# A minibinder for a CdiI immunity protein

A tryptophan on a helix, with several acidic side chains nearby, marked the binding site on the CdiI immunity protein domain-containing protein from Pseudomonadota. All structures and binding effects described here were inferred by computation, and none was measured.

Target sequence: MPFTPDSFVRLLQYGAHPCESPYSHKQIAEWCDTFWCQYLEVDGPPEIDVILPILTDVETQWDLYLANTFTLEELRSKSFENELMPVEWFNDWLSQALKLRVQNVGPDA

Starting binder sequence: SQREFAKEFVTYRFNHARKYIKKYATPESKEAHLEYLLSLFEEAMEKIQNAETDEEMHEVVQKFFLAEYQLNFRVEAVREAAQ

This is the structural model for those sequences.
């Protein structure tokens, strides 16, 4: 997935519907972290800058969720490829991202 | 080891927190936020090194992650007050 706001919205939709998603929640969180890190020292265009806090919230909540749910032994030994955060968290992030997308996309889009 | 893993996990989040502060903190508050973060990190690393059980190490990791997350809200609040 290219690092764009549209791709972020698609991945959030996938996270909210994990049974039909080609991506795990782990993959989505790692993608968000990589995207956010590309704009640490570089100003992004306005449509990217507004979603950066949501991107880092997704990756931060993934690490917090794992740390609060599993023992250190499990954290070290398991892959978590099939582990799911609550889907309502993805609905919340999607709502935030769509609100910002509407603000940055003109009526003729 | 679990101890080395705990240190690596805390270090990973520490570097994330540093990046967050560098990007979003006001110039006036940045050094203070970084000093506080460093103190949290050094305390966490010392506690992990001296922990006798995996449960003790895990508690340190959880407390550090929570403190990091709370620090993000403090950075944001200072930035908003400066706008």
């Amino acid at each position: 997935m290219p690092f764009t706001p549209d791709s972020f919205v698609r991945l959030l939709q996938y996270g909210a519907h994990p049974c039909e998603s080609p991506y795990s929640h782990k993959q989505i969180a790692e993608w968000c972290d990589t995207f956010w890190c590309q704009y640490l020292e570089v100003d992004g265009p306005p449509e990217i800058d507004v979603i950066l806090p949501i991107l880092t919230d997704v990756e931060t909540q993934w690490d917090l969720y794992l740390a609060n749910t599993f023992t250190l032994e499990e954290l070290r030994s398991k892959s978590f490829e099939n582990e799911l955060m609550p889907v309502e968290w993805f609905n919340d992030w999607l709502s935030q991202a769509l609100k910002l997308r509407v603000q940055n996309v003109g009526p003729d889009a | 080891s679990q101890r080395e893993f705990a240190k690596e996990f805390v270090t990973y989040r520490f570097n994330h927190a540093r990046k967050y502060i560098k990007k979003y903190a006001t110039p006036e508050s940045k050094e203070a936020h970084l000093e506080y973060l460093l103190s949290l990190f050094e305390e966490a690393m010392e506690k992990i090194q001296n922990a006798e059980t995996d449960e003790e190490m895990h508690e340190v990791v959880q407390k550090f992650f929570l403190a990091e997350y709370q620090l993000n809200f403090r950075v944001e609040a200072v930035r908003e007050a400066a706008q």

The 83-residue binder faced the target with helices 1 and 3. Each design was built from, and compared with, the best so far, called the working design. Its substitutions were carried forward only where stated.

## Helix 3 and the patch around target Leu72

With F65R+Y69N, computed binding went down sharply. On helix 3, binder Phe65 had rested against target Asp63, Leu64 and Ala67, while binder Tyr69 had touched target Leu64 and hydrogen-bonded to Gln61. The new complex could not be modelled reliably, so the loss of aromatic packing was only a plausible cause.

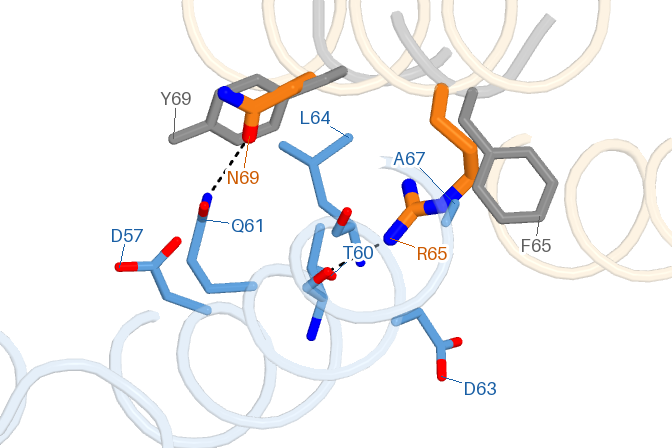
F65R+Y69N near target Gln61, Asp63, Leu64 and Ala67, with old side chains gray, new ones orange and target residues blue. In every panel, a dashed line is a polar contact in that particular model; the description keeps to bonds found in a majority of the models.

Q2R left computed binding about the same. Near the start of helix 1, the glutamine had touched target Glu73. Arginine formed a salt bridge with it and reached Leu72, but competition from water may have offset the charge pairing.

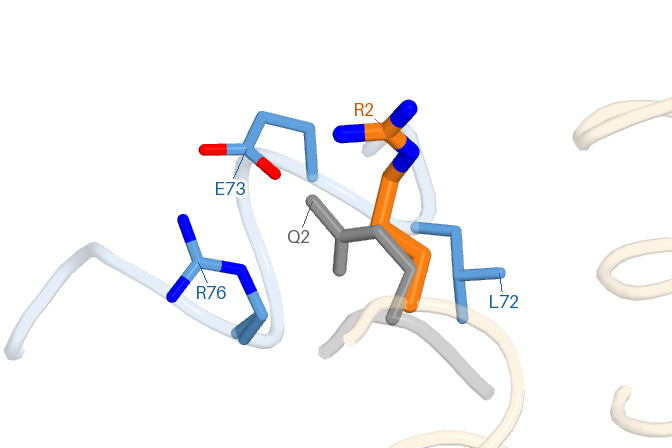
Q2R beside target Leu72, Glu73 and Arg76.

F65R alone sent computed binding far down. Arginine still lay against target Asp63 and Leu64 and hydrogen-bonded to the Thr60 backbone, but it gave up Ala67. Binder Arg13 and Gln62 also lost their hydrogen bonds to target Thr60 and Asn68, respectively. A long, charged side chain apparently fitted this partly nonpolar spot poorly.

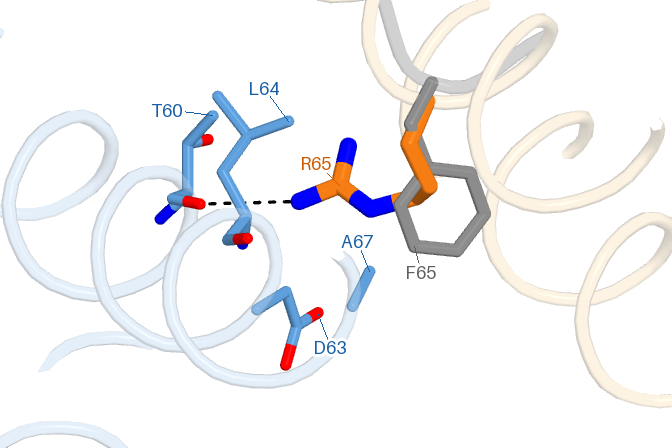
F65R among target Thr60, Asp63, Leu64 and Ala67.

Computed binding went down steeply with H58Y. This helix 3 histidine had hydrogen-bonded to the backbone of target Ala67 and Phe70 while leaning on Leu72. The variant had no dependable placement, but the longer tyrosine probably could not reproduce that geometry.

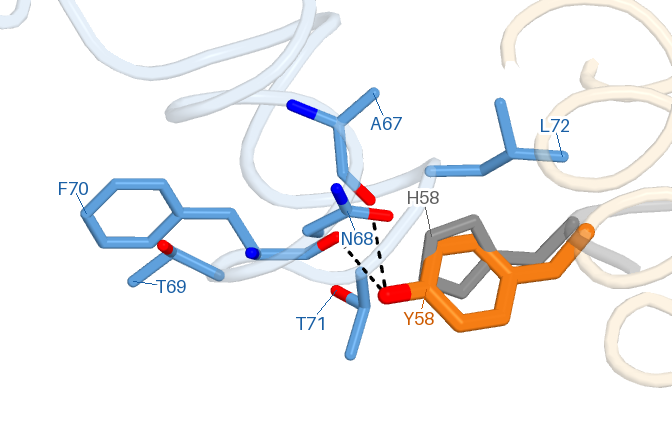
H58Y near target Ala67, Phe70 and Leu72.

The design Y24I+H58F+F65A took computed binding far down. Binder Tyr24, on helix 1, had only grazed target Trp36, Leu52 and Pro53, whereas the other substitutions removed the hydrogen-bonding nitrogens of binder His58 and the ring of Phe65. No trustworthy complex emerged, and the effects could not be separated.

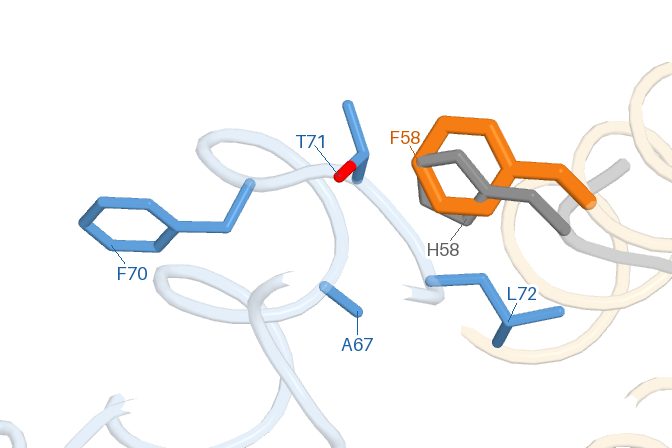
H58F near target Ala67, Phe70, Thr71 and Leu72.

With Q2S+V61I+Q62H, computed binding went down. Binder Ser2 touched target Leu72 in place of Glu73, binder Ile61 remained marginal to the interface, and binder His62 kept the hydrogen bond to target Asn68 while adding packing. These contacts did not explain the decline.

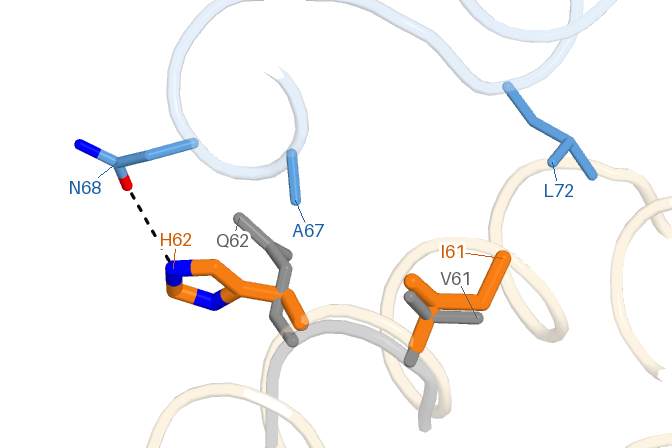
Q62H+V61I beside target Ala67, Asn68 and Leu72.

## Helix 1 along target Trp36 and the acidic surface

K19N sent computed binding up and entered the working design. Like the lysine, asparagine lay against target Trp36 and Leu40, and elsewhere binder His58 gained contact with target Thr71. A shorter, neutral side chain may have been easier to accommodate beside nonpolar residues, though the local contacts offered no clear reason.

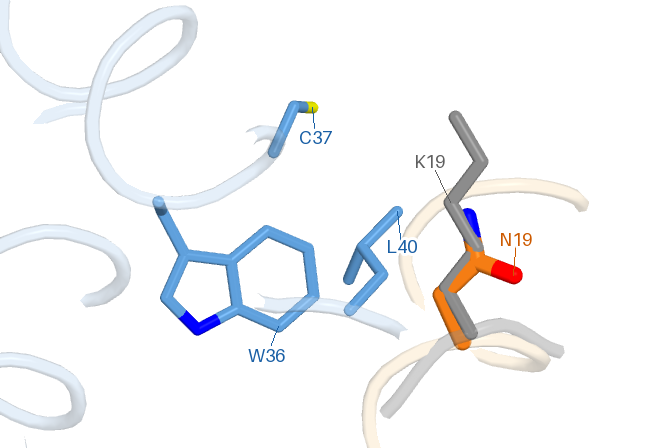
K19N against target Trp36 and Leu40.

R13A brought computed binding down by a large margin. The arginine had formed salt bridges with target Glu59 and Asp63 and a hydrogen bond with Thr60, whereas alanine held no lasting contact. Binder Tyr12 switched from target Asp33 to those two carboxylates, but its neutral hydroxyl seemed a poor replacement for a positive charge.

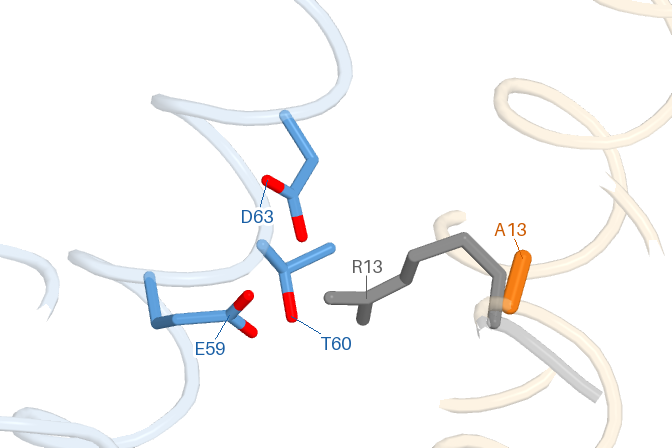
R13A opposite target Glu59, Thr60 and Asp63.

Computed binding went far down with Y20A+K23H+D54N. Binder Tyr20 had packed against target Trp36 and Thr56, while alanine scarcely reached the tryptophan. Binder Lys23 had bonded to the target Tyr39 backbone and paired with Asp43, whereas histidine engaged Leu40 without a salt bridge. Binder position 54 stayed peripheral, making the helix 1 losses the likelier causes.

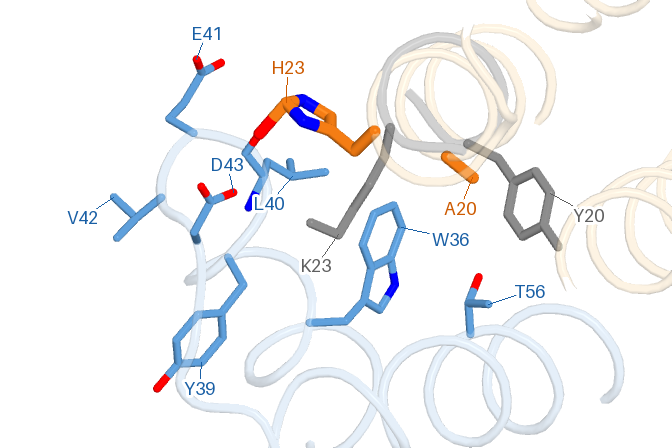
K23H+Y20A near target Trp36, Tyr39, Leu40, Asp43 and Thr56.

## The target surface from Asp57 to Arg76

Under F5W+F9H+H58L, computed binding went down. Binder Trp5 kept the phenylalanine's contacts with target Leu72, Leu75 and Arg76, but binder His9 let go of target Leu75. Binder Leu58 still touched target Thr71 but could not hydrogen-bond to the nearby backbone. That loss echoed H58Y, although it was not isolated here.

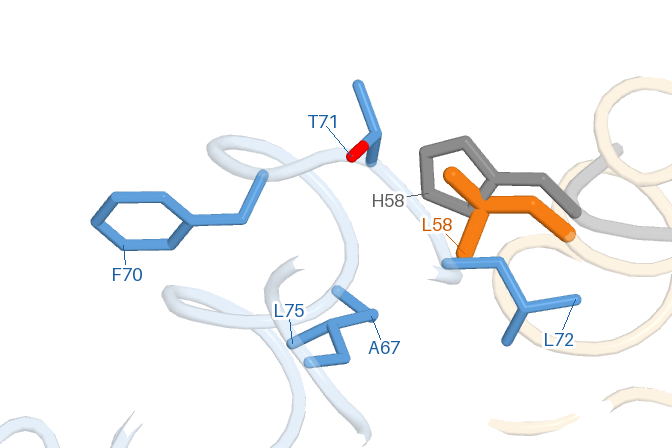
H58L near target Ala67, Phe70 and Thr71.

Q62F moved computed binding down. The ring spread over target Leu64, Ala67 and Asn68 but sacrificed the hydrogen bond to Asn68, and binder His58 lost touch with target Thr71. Extra nonpolar contact apparently did not repay those losses.

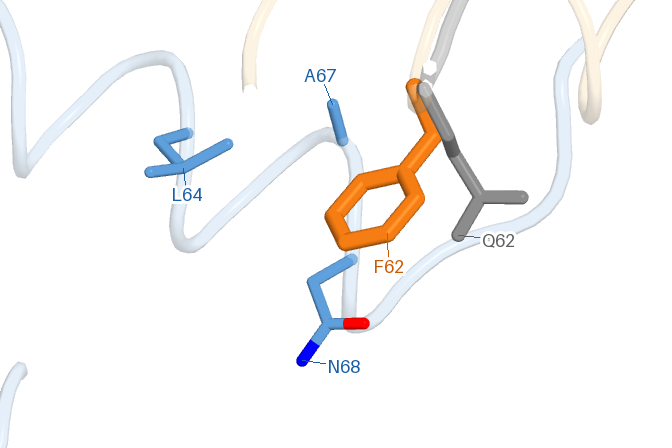
Q62F against target Leu64, Ala67 and Asn68.

Computed binding went up with F9L+Y69R, and both substitutions were kept. Binder Leu9 only brushed target Leu75, where phenylalanine had packed. Binder Tyr69 had hydrogen-bonded to target Asp57 and Gln61; arginine instead formed a salt bridge with Asp57 while staying against Thr60 and Gln61. Binder Leu66 also gained contact with target Leu64. Charge pairing was a plausible contributor, but neither substitution was tested alone.

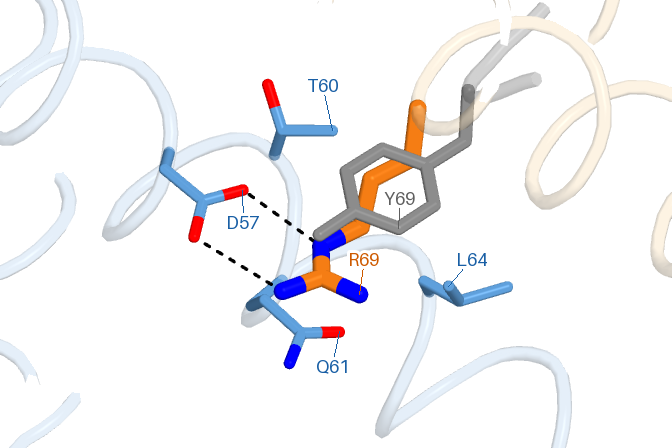
Y69R beside target Asp57, Thr60, Gln61 and Leu64.

Q2N made no appreciable difference to computed binding. The shorter amide preserved the glutamine's contact with target Leu72 and its hydrogen bonds to Glu73 and Arg76.

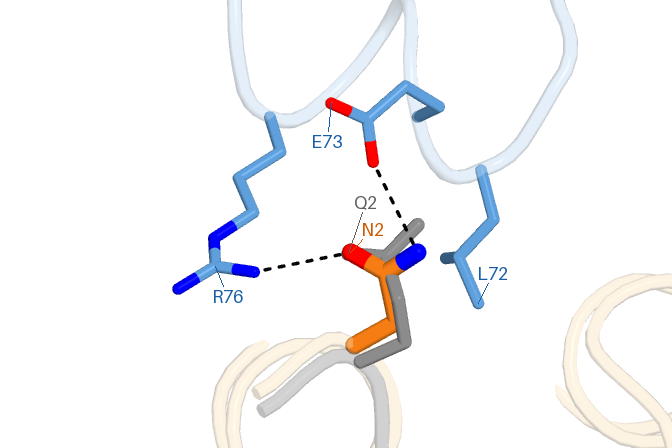
Q2N beside target Leu72, Glu73 and Arg76.

## Both helices and the region around target Asp49 and Pro53

With K23R+Q62R+F65N, computed binding held roughly level. Binder Arg23 kept the bond to the target Tyr39 backbone, added one to Val42 and paired with Asp49. Binder Arg62 lost the hydrogen bond to target Asn68, while binder Asn65 left target Ala67 but touched Leu64 and bonded to the Asp63 backbone. Gains may have balanced losses; in this combination, at least, the ring was dispensable.

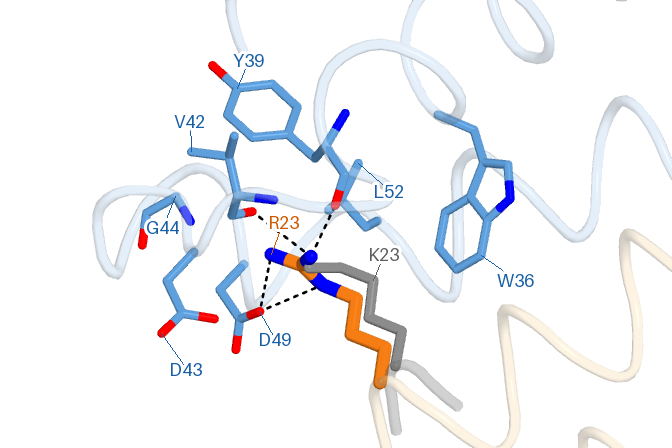
K23R among target Trp36, Tyr39, Val42 and Asp49.

Computed binding was little changed by Y24V+L66I+R69T. Binder Val24 lost the tyrosine's contact with target Pro53, binder Ile66 stayed on target Leu64, and binder Thr69 gave up the salt bridge to target Asp57. New contacts from binder Arg13, Tyr20 and Lys23 may have compensated, or that bridge may have contributed little.

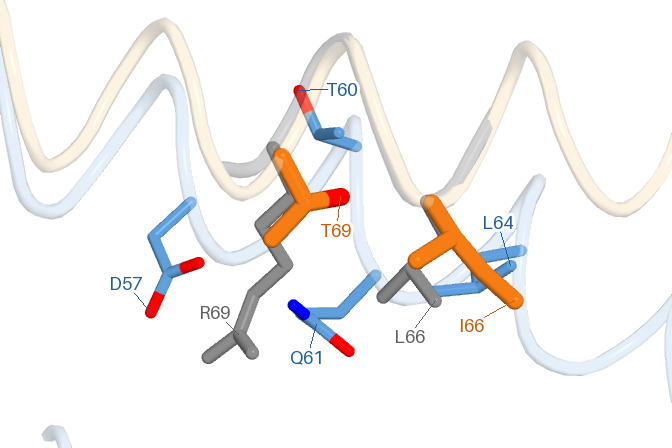
R69T+L66I near target Asp57, Gln61 and Leu64.

Q2N+Y12R+Y24R moved computed binding up and became the working design. Binder Asn2 retained the glutamine's contacts, and Arg12 found no stable partner where tyrosine had been only marginally engaged. Binder Arg24 stayed on target Pro53 and added both a salt bridge and a backbone hydrogen bond with Asp49, while binder Lys23 gained bonds to target Val42 and Asp43. Since Q2N alone had been neutral, this network was a likely explanation, though Arg12 might also have attracted the acidic target from a distance.

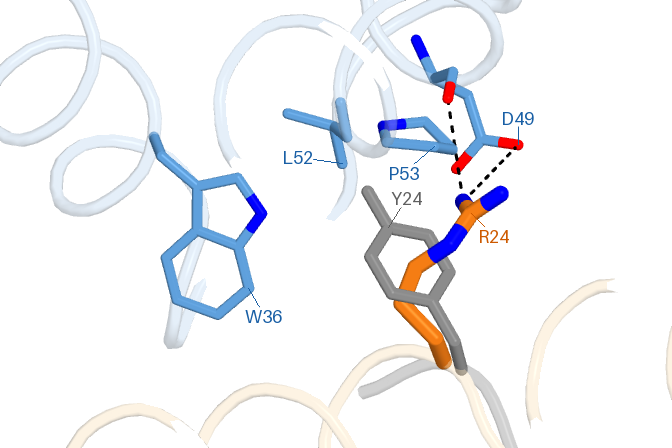
Y24R beside target Trp36, Asp49 and Pro53.

After S1N+Y20F+N72T, computed binding stayed about where it was. Binder Phe20 packed against target Trp36 and Thr56 as tyrosine had, suggesting that the hydroxyl was unnecessary. The backbone of binder Asn1 gained a hydrogen bond to target Arg76, and binder position 72 lost only faint contacts.

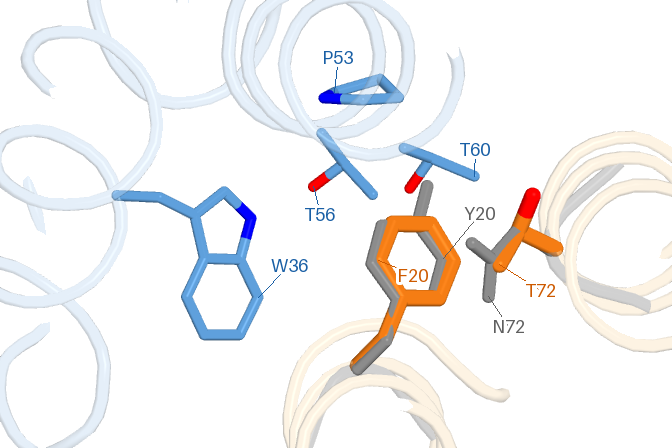
Y20F+N72T near target Trp36, Thr56 and Thr60.

K23S+E68D+E76P drove computed binding far down. Binder Ser23 touched target Leu40 but lost the lysine's links to Trp36, Tyr39, Val42 and Asp43. Binder Asp68 stayed peripheral, while binder Pro76 barely reached target Pro53, which the glutamate had packed against. Both the lost lysine network and proline's tendency to disrupt helices could have contributed.

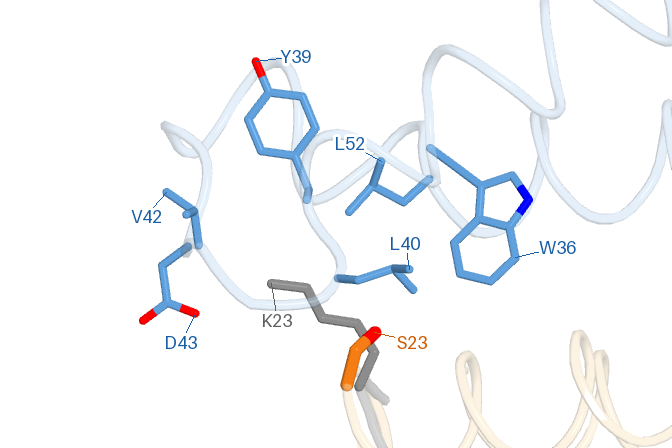
K23S among target Trp36, Tyr39, Leu40, Val42 and Asp43.

## The whole interface

The best design overall carried Q2N+F9L+Y12R+K19N+Y24R+Y69R, and its computed binding was far above that of the start, with a confidently predicted interface.

Final binder sequence: SNREFAKELVTRRFNHARNYIKKRATPESKEAHLEYLLSLFEEAMEKIQNAETDEEMHEVVQKFFLAERQLNFRVEAVREAAQ

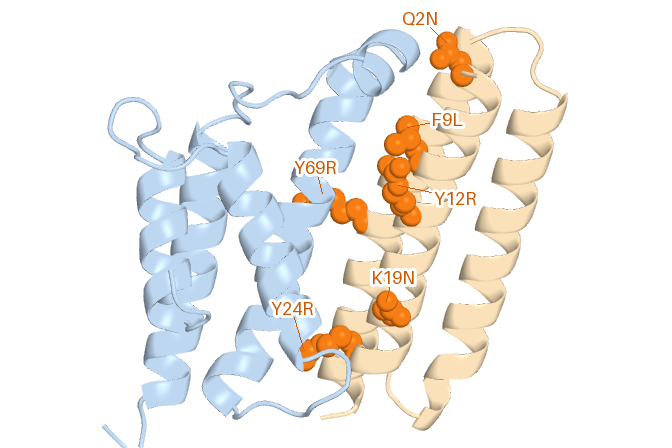
The final complex, with the target pale blue, the binder pale orange and side chains that differ from the start as orange spheres.

On helix 1, the predictions favored long, positive side chains facing the target's carboxylates. The clearest case was binder Arg13 at target Glu59 and Asp63. Combined substitutions also supported lysine or arginine at binder position 23, by the target's Tyr39 to Asp43 segment, and binder Arg24 at target Asp49. Against target Trp36, the preferred binder residues were asparagine at 19 and probably an aromatic ring at 20. Binder position 2 was tolerant.

On helix 3, the predictions favored binder His58 for bonding to the target backbone, Gln62 for reaching target Asn68, and Phe65 for covering target Leu64 and Ala67, although one combination replaced the latter two without cost. Binder Arg69 suited target Asp57 but did not appear essential. The changes to avoid were alanine at binder position 13, tyrosine at 58, phenylalanine at 62 and arginine at 65, and, less certainly, nonpolar residues at 58, short side chains at 20 or 23, and proline within a helix.